The starting design is an 85-residue helical minibinder set against a thioredoxin from Actinomycetes.

Target sequence: MSNARDVTAETFDTEVLQSSKPVVVDFWADWCRPCLAFAPILDQLASDHSDKINLVKVDTEAEPQLAAKYGIMALPTLKVFVNGEVVNSLSGLRSKAALETELAGILS

Starting binder: SELSKEEFAAIFEYELNRRFGDELDEEDREEYYEEFLDNFYDAYREYLEFEDDDLDEDEIEDFIRREARMFINFIRYVQRERREQ

Folding the sequences together gives this model.
Amino acid sequence: MSNARDVTAETFDTEVLQSSKPVVVDFWADWCRPCLAFAPILDQLASDHSDKINLVKVDTEAEPQLAAKYGIMALPTLKVFVNGEVVNSLSGLRSKAALETELAGILS
Amino acid sequence: SELSKEEFAAIFEYELNRRFGDELDEEDREEYYEEFLDNFYDAYREYLEFEDDDLDEDEIEDFIRREARMFINFIRYVQRERREQ
Repeated sequence: MSNARDVTAETFDTEVLQSSKPVVVDFWADWCRPCLAFAPILDQLASDHSDKINLVKVDTEAEPQLAAKYGIMALPTLKVFVNGEVVNSLSGLRSKAALETELAGILS
Repeated sequence: SELSKEEFAAIFEYELNRRFGDELDEEDREEYYEEFLDNFYDAYREYLEFEDDDLDEDEIEDFIRREARMFINFIRYVQRERREQ
């Protein structure tokens, strides 16, 4: 169960593209059991780094065209946005420590 | 219960043909076939490792069908963009 805010095609521009903070976008689906396991890891990451990043999620079943626009090829996939641009793309389940290493540029 | 790459890809090929029939030419079908293998076989392997338990064949096929349908949605997006050009 994720505490991250749900973002739709209608709110994506405001919540992600226009954000002044880096935004980690979790592309997921309810049939993706690794996605479900990833959610608490991402909640911990966002909680520990709440001064540095925002965490949101996109349900790819509800938003198939948004997922297609950003070339989501596997789940889970994180897309990291800074100033409206994708700066990182991470596919697959991984630990909080691995995420902190891979995202060090925006967490430091 | 692990599928060969050919068995894995056959699930995608079935879904592709079901959705598009003769709408895609053979060159596009071959390209999407290879792209599916390149991008989704690793996700399938991660799913098997994540579950740790024995999954039956129906559960494995359902996961792969859902991955295939997600990629097919991407193909629909690309094909629509081409037609609008």

Every structure and every effect on binding described here is computed, not measured.

The binder meets the target with its second and third helices. From helix 2, Asn39 and Phe40 lie against target Met73, while Tyr47 and Phe50 sit by target Pro34. From helix 3, Phe63 and Arg66 rest on target Trp31, and Met70, Phe71, Phe74 and Tyr77 follow the target's stretch from Ala68 to Leu75. Each round alters the best design so far, the incumbent.

Binder Glu84, at the end of helix 3, has no lasting contact with the target. Is E84K predicted to give a better binder, a worse one, or an equivalent one? An equivalent one, so the starting design stays. Lys84 also stays clear of the target, which probably explains why reversing the charge matters so little.

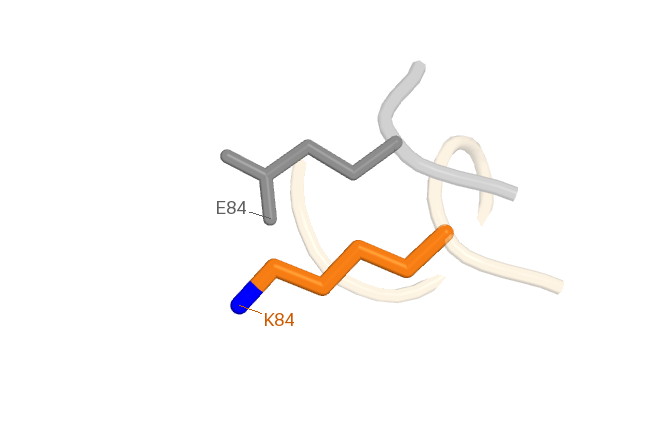
E84K is shown with the old side chain gray and the new one orange; target residues, blue in close-ups, are too distant to appear. These views use one predicted model apiece and draw its polar contacts as dashes; only those that persist from model to model count as bonds in the text.

Binder Met70, in helix 3, lies against target Ala74 and Leu75. Is the M70L variant modelled as a poorer binder than the incumbent? No, as a better one, and it becomes the incumbent. Leu70 keeps those contacts and adds target Met73. Leucine is branched and less flexible than methionine, so it may settle against this nonpolar loop at a lower cost.

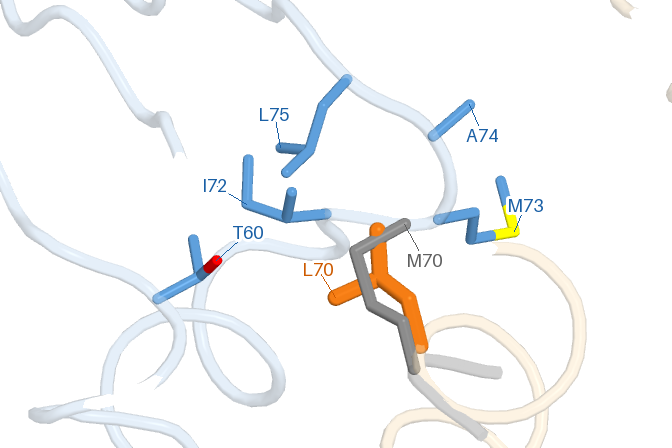
M70L is shown with target Thr60, Ile72, Met73, Ala74 and Leu75.

Binder Glu46, in helix 2, grazes target Leu93, and Phe74, in helix 3, covers target Gly71 and Met73. Do E46N and F74E together reduce predicted affinity? Yes, they do, and both are dropped. Asn46 makes no stable contact, Glu74 meets the same partners as the ring did, and binder Leu55 reaches target Arg33. A carboxylate on a nonpolar patch is a plausible cost, but the round cannot separate the substitutions.

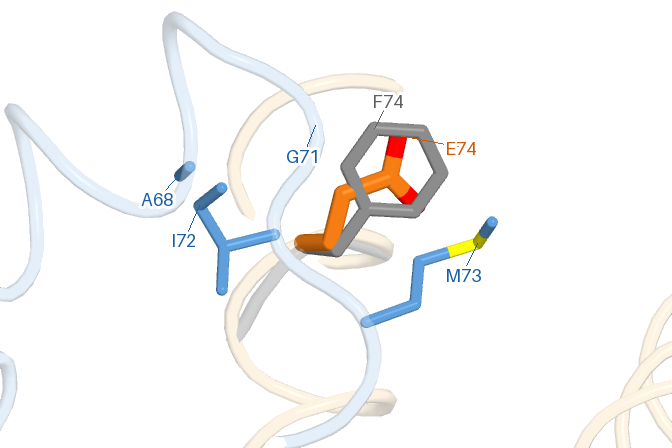
F74E is shown with target Ala68, Gly71, Ile72 and Met73.

Binder Arg66, in helix 3, leans on target Trp31. How does R66T fare in the prediction: better, worse, or equivalent? Far worse, and it is discarded. The variant cannot be placed reliably on the target, so its contacts are unknown. Threonine may be too short to cover the indole ring, and it suits a helix less well, but both ideas are conjecture.

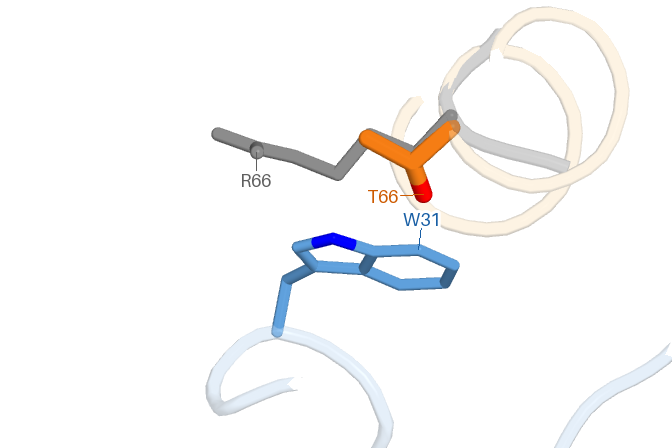
R66T is shown with target Trp31.

In binder helix 3, Glu67 touches target Trp31, while Ile72 has no regular partner on the target. Is the variant with E67M and I72A expected to bind more poorly than the incumbent? No, it is expected to bind better, and both substitutions carry forward. Met67 stays on Trp31. Binder Phe36 gains target Met73, and binder Glu59 and Arg69 form salt bridges with target Arg33 and Glu61, respectively. Binder Phe40 and Leu70 leave target Ala74, and Leu70 also leaves Met73. Methionine probably suits an aromatic neighbour better than glutamate does, though I72A may share the credit.

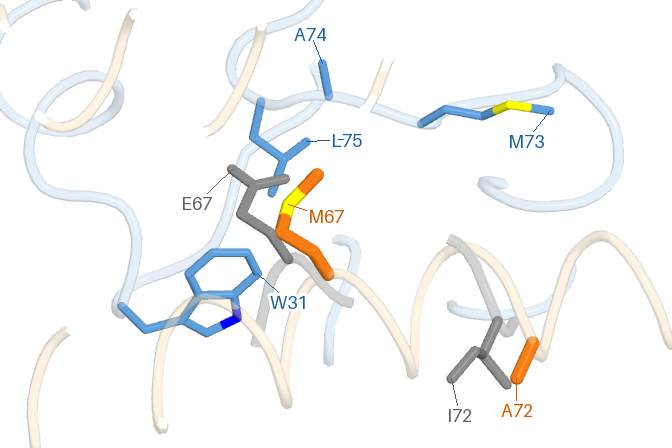
E67M and I72A are shown with target Trp31, Met73, Ala74 and Leu75.

Binder Phe71 and Phe74, in helix 3, both press on target Met73, and Phe74 also meets Gly71. Do F71R and F74L lower the computed affinity? Yes, sharply, so the incumbent stands. Arg71 still touches Met73 and hydrogen-bonds to its backbone, and Leu74 meets target Ala68, Gly71 and Met73. Binder Met67 gains target Ala74, but Phe40 loses target Met73, Leu70 loses target Trp31, and the Glu59 salt bridge goes. The new hydrogen bond seems a poor trade for aromatic packing, although neither substitution can be blamed alone.

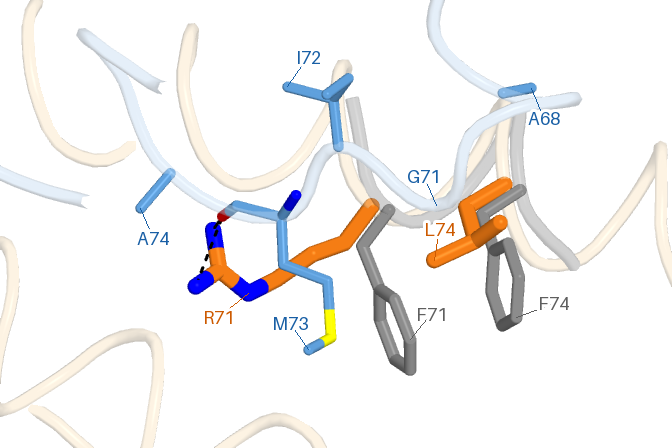
F71R and F74L are shown with target Ala68, Gly71, Ile72, Met73 and Ala74.

Binder Tyr47, in helix 2, rests on target Pro34. Is Y47Q predicted to bind better, worse, or equivalently? Far better, and it is the new incumbent. Gln47 lies along target Arg33 and hydrogen-bonds to the backbone of Trp31 and Arg33. Binder Glu46 now meets target Pro34 and Gly92 and bonds to the backbone of Leu93, while Glu59 loses its salt bridge. The slimmer amide probably satisfies exposed backbone groups and lets this part of helix 2 seat more closely.

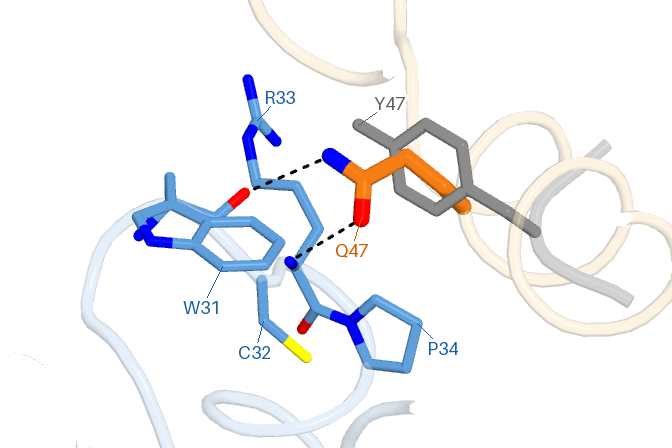
Y47Q is shown with target Trp31, Cys32, Arg33 and Pro34.

Binder Gln47 holds those backbone bonds, and Arg66 both touches target Trp31 and pairs with target Glu61. Is the variant with Q47E and R66H a poorer binder in the model? Yes, a poorer one, and it is set aside. Glu47 keeps its contact and backbone bond with target Arg33 and adds a salt bridge there, but loses the bond to Trp31. His66 retains Trp31 without the Glu61 pairing, and binder Glu46 leaves target Gly92. Either substitution could be responsible, since a glutamate side chain cannot donate a hydrogen bond as glutamine does, and histidine is short and mostly uncharged.

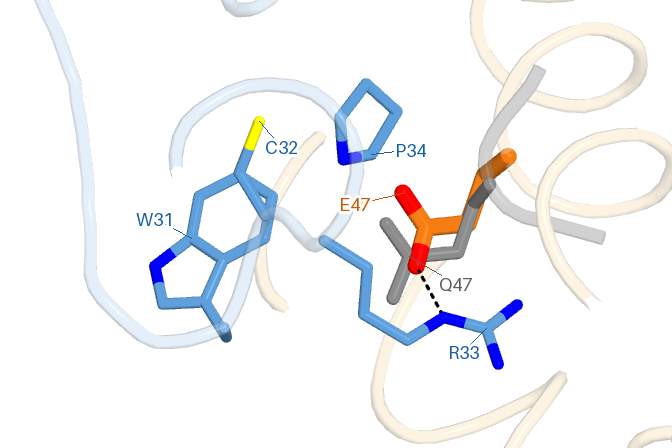
Q47E is shown with target Trp31, Cys32, Arg33 and Pro34.

Binder Phe50, at the end of helix 2, touches target Arg33, Pro34, Ala37 and Leu93, with a backbone hydrogen bond to Arg33. Does F50L reduce predicted affinity? No, it leaves it about as is, and Phe50 stays. Leu50 gives up Ala37 and Leu93 but keeps the rest, suggesting that the contacts at Arg33 and Pro34 do most of this position's work.

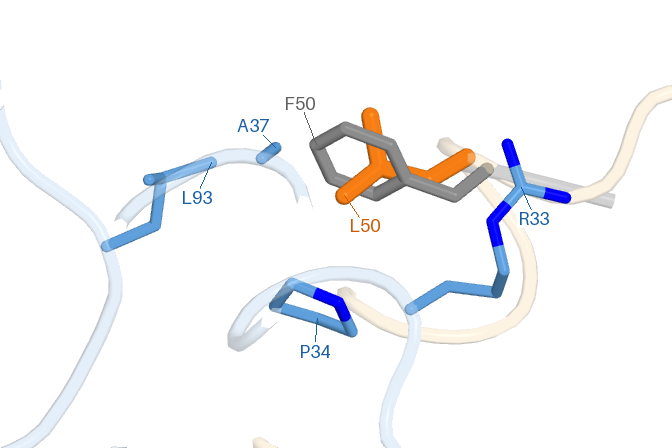
F50L is shown with target Arg33, Pro34, Ala37 and Leu93.

Binder Glu46 now lies among target Pro34, Gly92 and Leu93, bonded to the Leu93 backbone. Does E46D come out of the calculation as better, worse, or equivalent? Worse, so Glu46 is retained. Asp46 only brushes Pro34, and the hydrogen bond is gone. The charge is unchanged, so the likely problem is reach, aspartate being one methylene shorter.

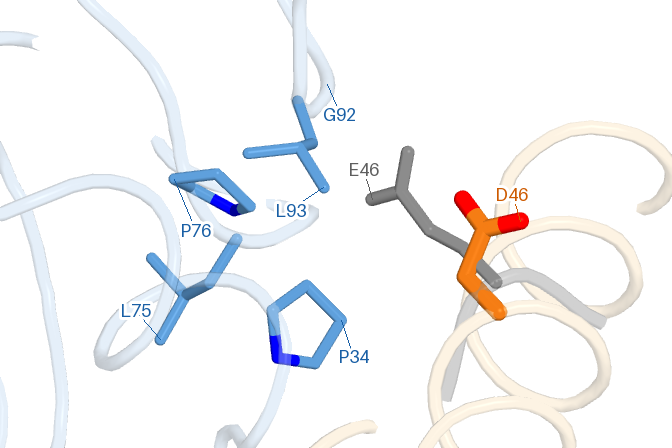
E46D is shown with target Pro34, Leu75, Pro76, Gly92 and Leu93.

Binder Phe71 sits against target Met73. Is the F71I variant predicted to be a poorer binder than the incumbent? Yes, a far poorer one, and it is dropped. Ile71 still touches Met73, but binder Leu70 loses the Met73 contact it has in this incumbent, and Phe50 loses its backbone bond to target Arg33. A flat ring probably fits against methionine in a way that other side chains do not, which agrees with the earlier round containing Arg71.

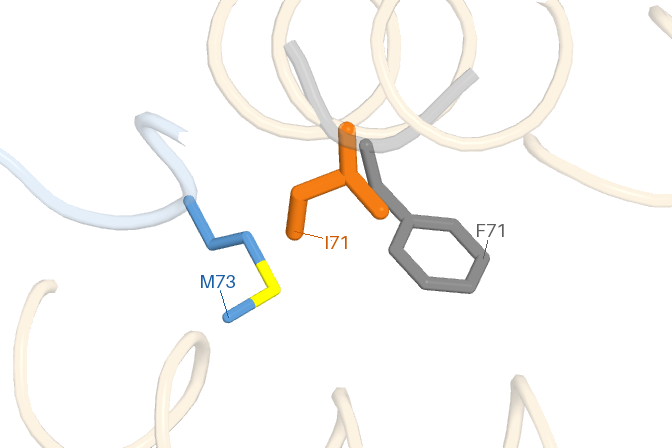
F71I is shown with target Met73.

Binder Arg29 and Leu48, both in helix 2, make no sustained contact with the target. Do R29I and L48A reduce the modelled affinity? Yes, they reduce it, and neither is kept. The new residues stay off the target too, yet the interface shifts. Binder Glu35 and Asn39 gain target Met73 and Ala43 gains target Ala74, while Glu46 leaves target Gly92 and Leu93 and Phe50 loses its backbone bond. Direct contacts do not explain this; a change in how helix 2 sits might.

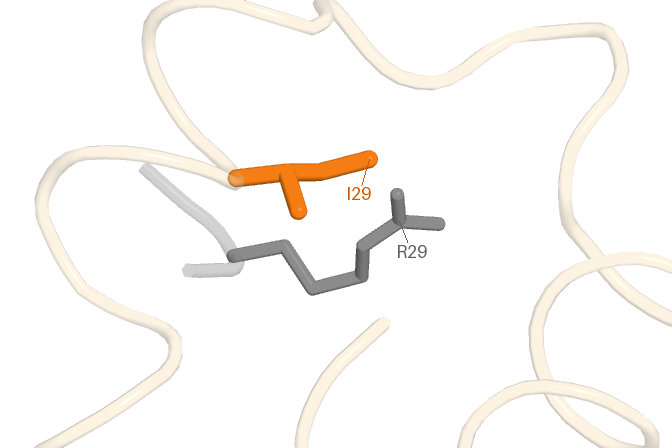
R29I is shown, with no target residue near enough to draw.

Binder Tyr77, in helix 3, lies across target Ala68 and Lys69. Is Y77I expected to make a better, worse, or equivalent binder? A far worse one, so the incumbent remains. Ile77 reaches only Ala68. Binder Glu35 and Asn39 gain target Met73, but Leu70 loses it, Glu46 loses its packing against target Leu93, and Phe50 loses its backbone bond. The tyrosine's span along the target helix may help hold the whole binder in register.

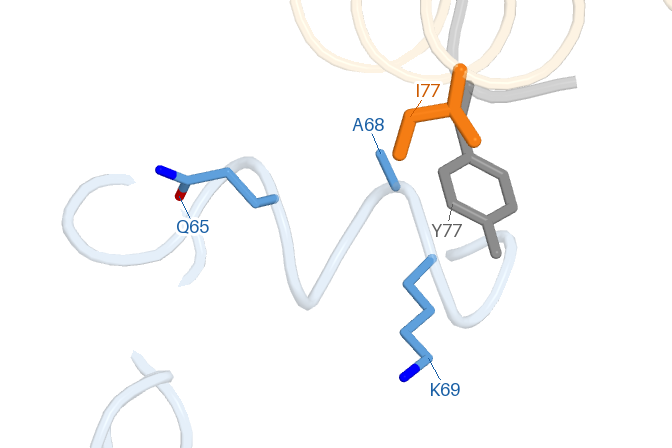
Y77I is shown with target Gln65, Ala68 and Lys69.

The same binder Tyr77, on target Ala68 and Lys69, next becomes aspartate. Is the Y77D variant computed to be a poorer binder? Yes, poorer, and Tyr77 stays. Asp77 also keeps only Ala68, and binder Leu70 loses target Met73. Both replacements miss Lys69, which points to lost reach more than lost hydrophobicity. A negative charge near that lysine might explain the milder penalty, though no salt bridge appears.

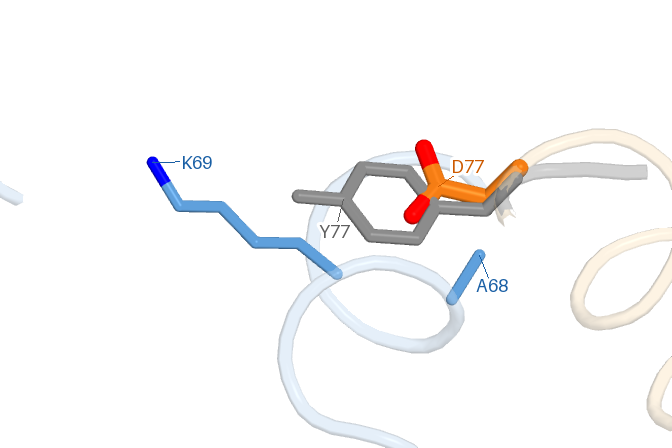
Y77D is shown with target Ala68 and Lys69.

Binder Glu46 still contacts target Pro34, Gly92 and Leu93, including the Leu93 backbone. Does E46A reduce predicted affinity? Yes, it does, and the incumbent is unchanged. Ala46 touches only Pro34. Alanine is comfortable in a helix, so the likely loss, as with aspartate, is a side chain able to reach that backbone and bond to it.

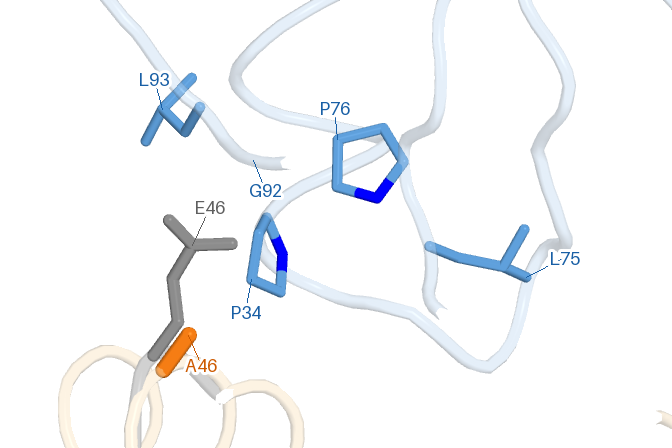
E46A is shown with target Pro34, Leu75, Pro76, Gly92 and Leu93.

Binder Glu51, in the loop after helix 2, forms a salt bridge with target Arg33. Is E51Q modelled as better, worse, or equivalent? Equivalent, so it is not adopted. Gln51 rests against Arg33 without the charge pairing. The bridge probably adds little, as is common where water competes for both partners.

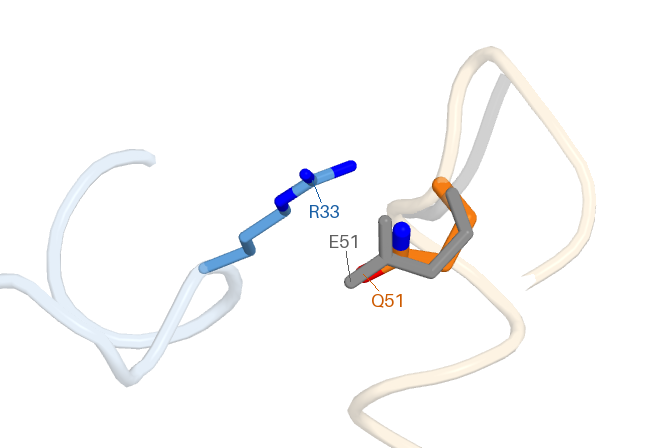
E51Q is shown with target Arg33.

Binder Glu35, in helix 2, has no settled target contact, and Asn73, in helix 3, just skims target Pro64 and Ala68. Is the variant with E35F and N73Y predicted to bind more poorly than the incumbent? Yes, much more poorly, and both are discarded. Phe35 reaches target Met73 and Tyr73 meets target Pro64 and Gln65, but binder Glu46 loses its packing with target Pro34, Gly92 and Leu93. Added bulk at either position may tip the binder away from a more valuable site.

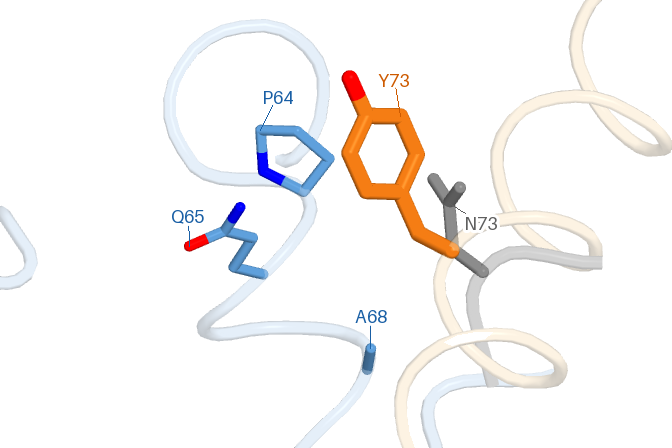
N73Y is shown with target Pro64, Gln65 and Ala68.

In binder helix 2, Phe40 touches target Met73, while Glu49 has no consistent target partner. Do F40E and E49A reduce the computed affinity? No, they leave it about as is, and the incumbent is kept. Glu40 only grazes target Met73 and Ala74, and Ala49 stays clear. Binder Leu70 trades target Trp31 for Thr60, Ile72 and Ala74, and Arg66 loses its bridge to target Glu61. Phe40 appears dispensable, though the repacking or E49A could be masking a cost.

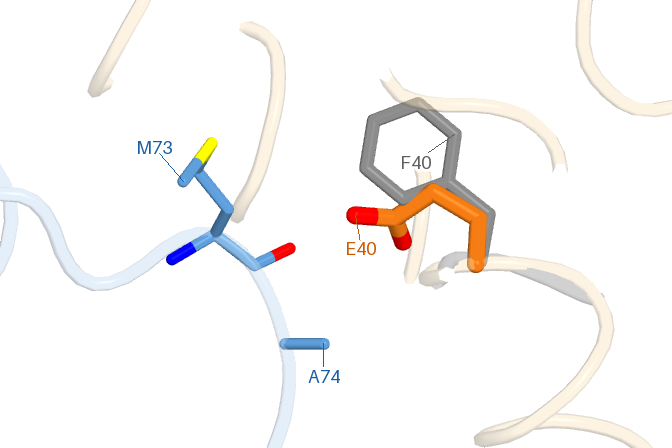
F40E is shown with target Met73 and Ala74.

The best design overall carries M70L, E67M, I72A and Y47Q. It is predicted to bind far better than the start, and its interface is modelled with confidence.

Final binder: SELSKEEFAAIFEYELNRRFGDELDEEDREEYYEEFLDNFYDAYREQLEFEDDDLDEDEIEDFIRRMARLFANFIRYVQRERREQ

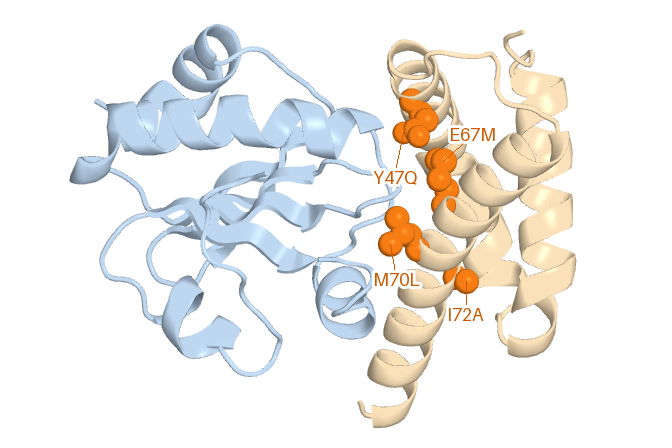
The final complex is shown with the target pale blue, the binder pale orange, and side chains that differ from the start as orange spheres.

Along binder helix 3, the predictions favor well-fitted nonpolar and aromatic side chains: leucine at 70 against target Trp31, Met73 and Leu75, phenylalanine at 71 against Met73, and tyrosine at 77 spanning Ala68 and Lys69. They also favor a long, positive arginine at 66, between target Trp31 and Glu61. Methionine at 67 and phenylalanine at 74 fit this picture, though their evidence comes only from paired substitutions.

Along helix 2, they favor polar side chains that reach the target's backbone: glutamine at 47 for Trp31 and Arg33, and glutamate at 46 for Leu93. Binder position 50 accepts leucine as well as phenylalanine, and the charge at 51 or 84 matters little. The predictions argue against shortening 46, 66 or 77, removing the ring at 71, or adding bulk at 35 and 73 together. Even substitutions away from the interface deserve a check, because new contacts may come at the expense of better ones.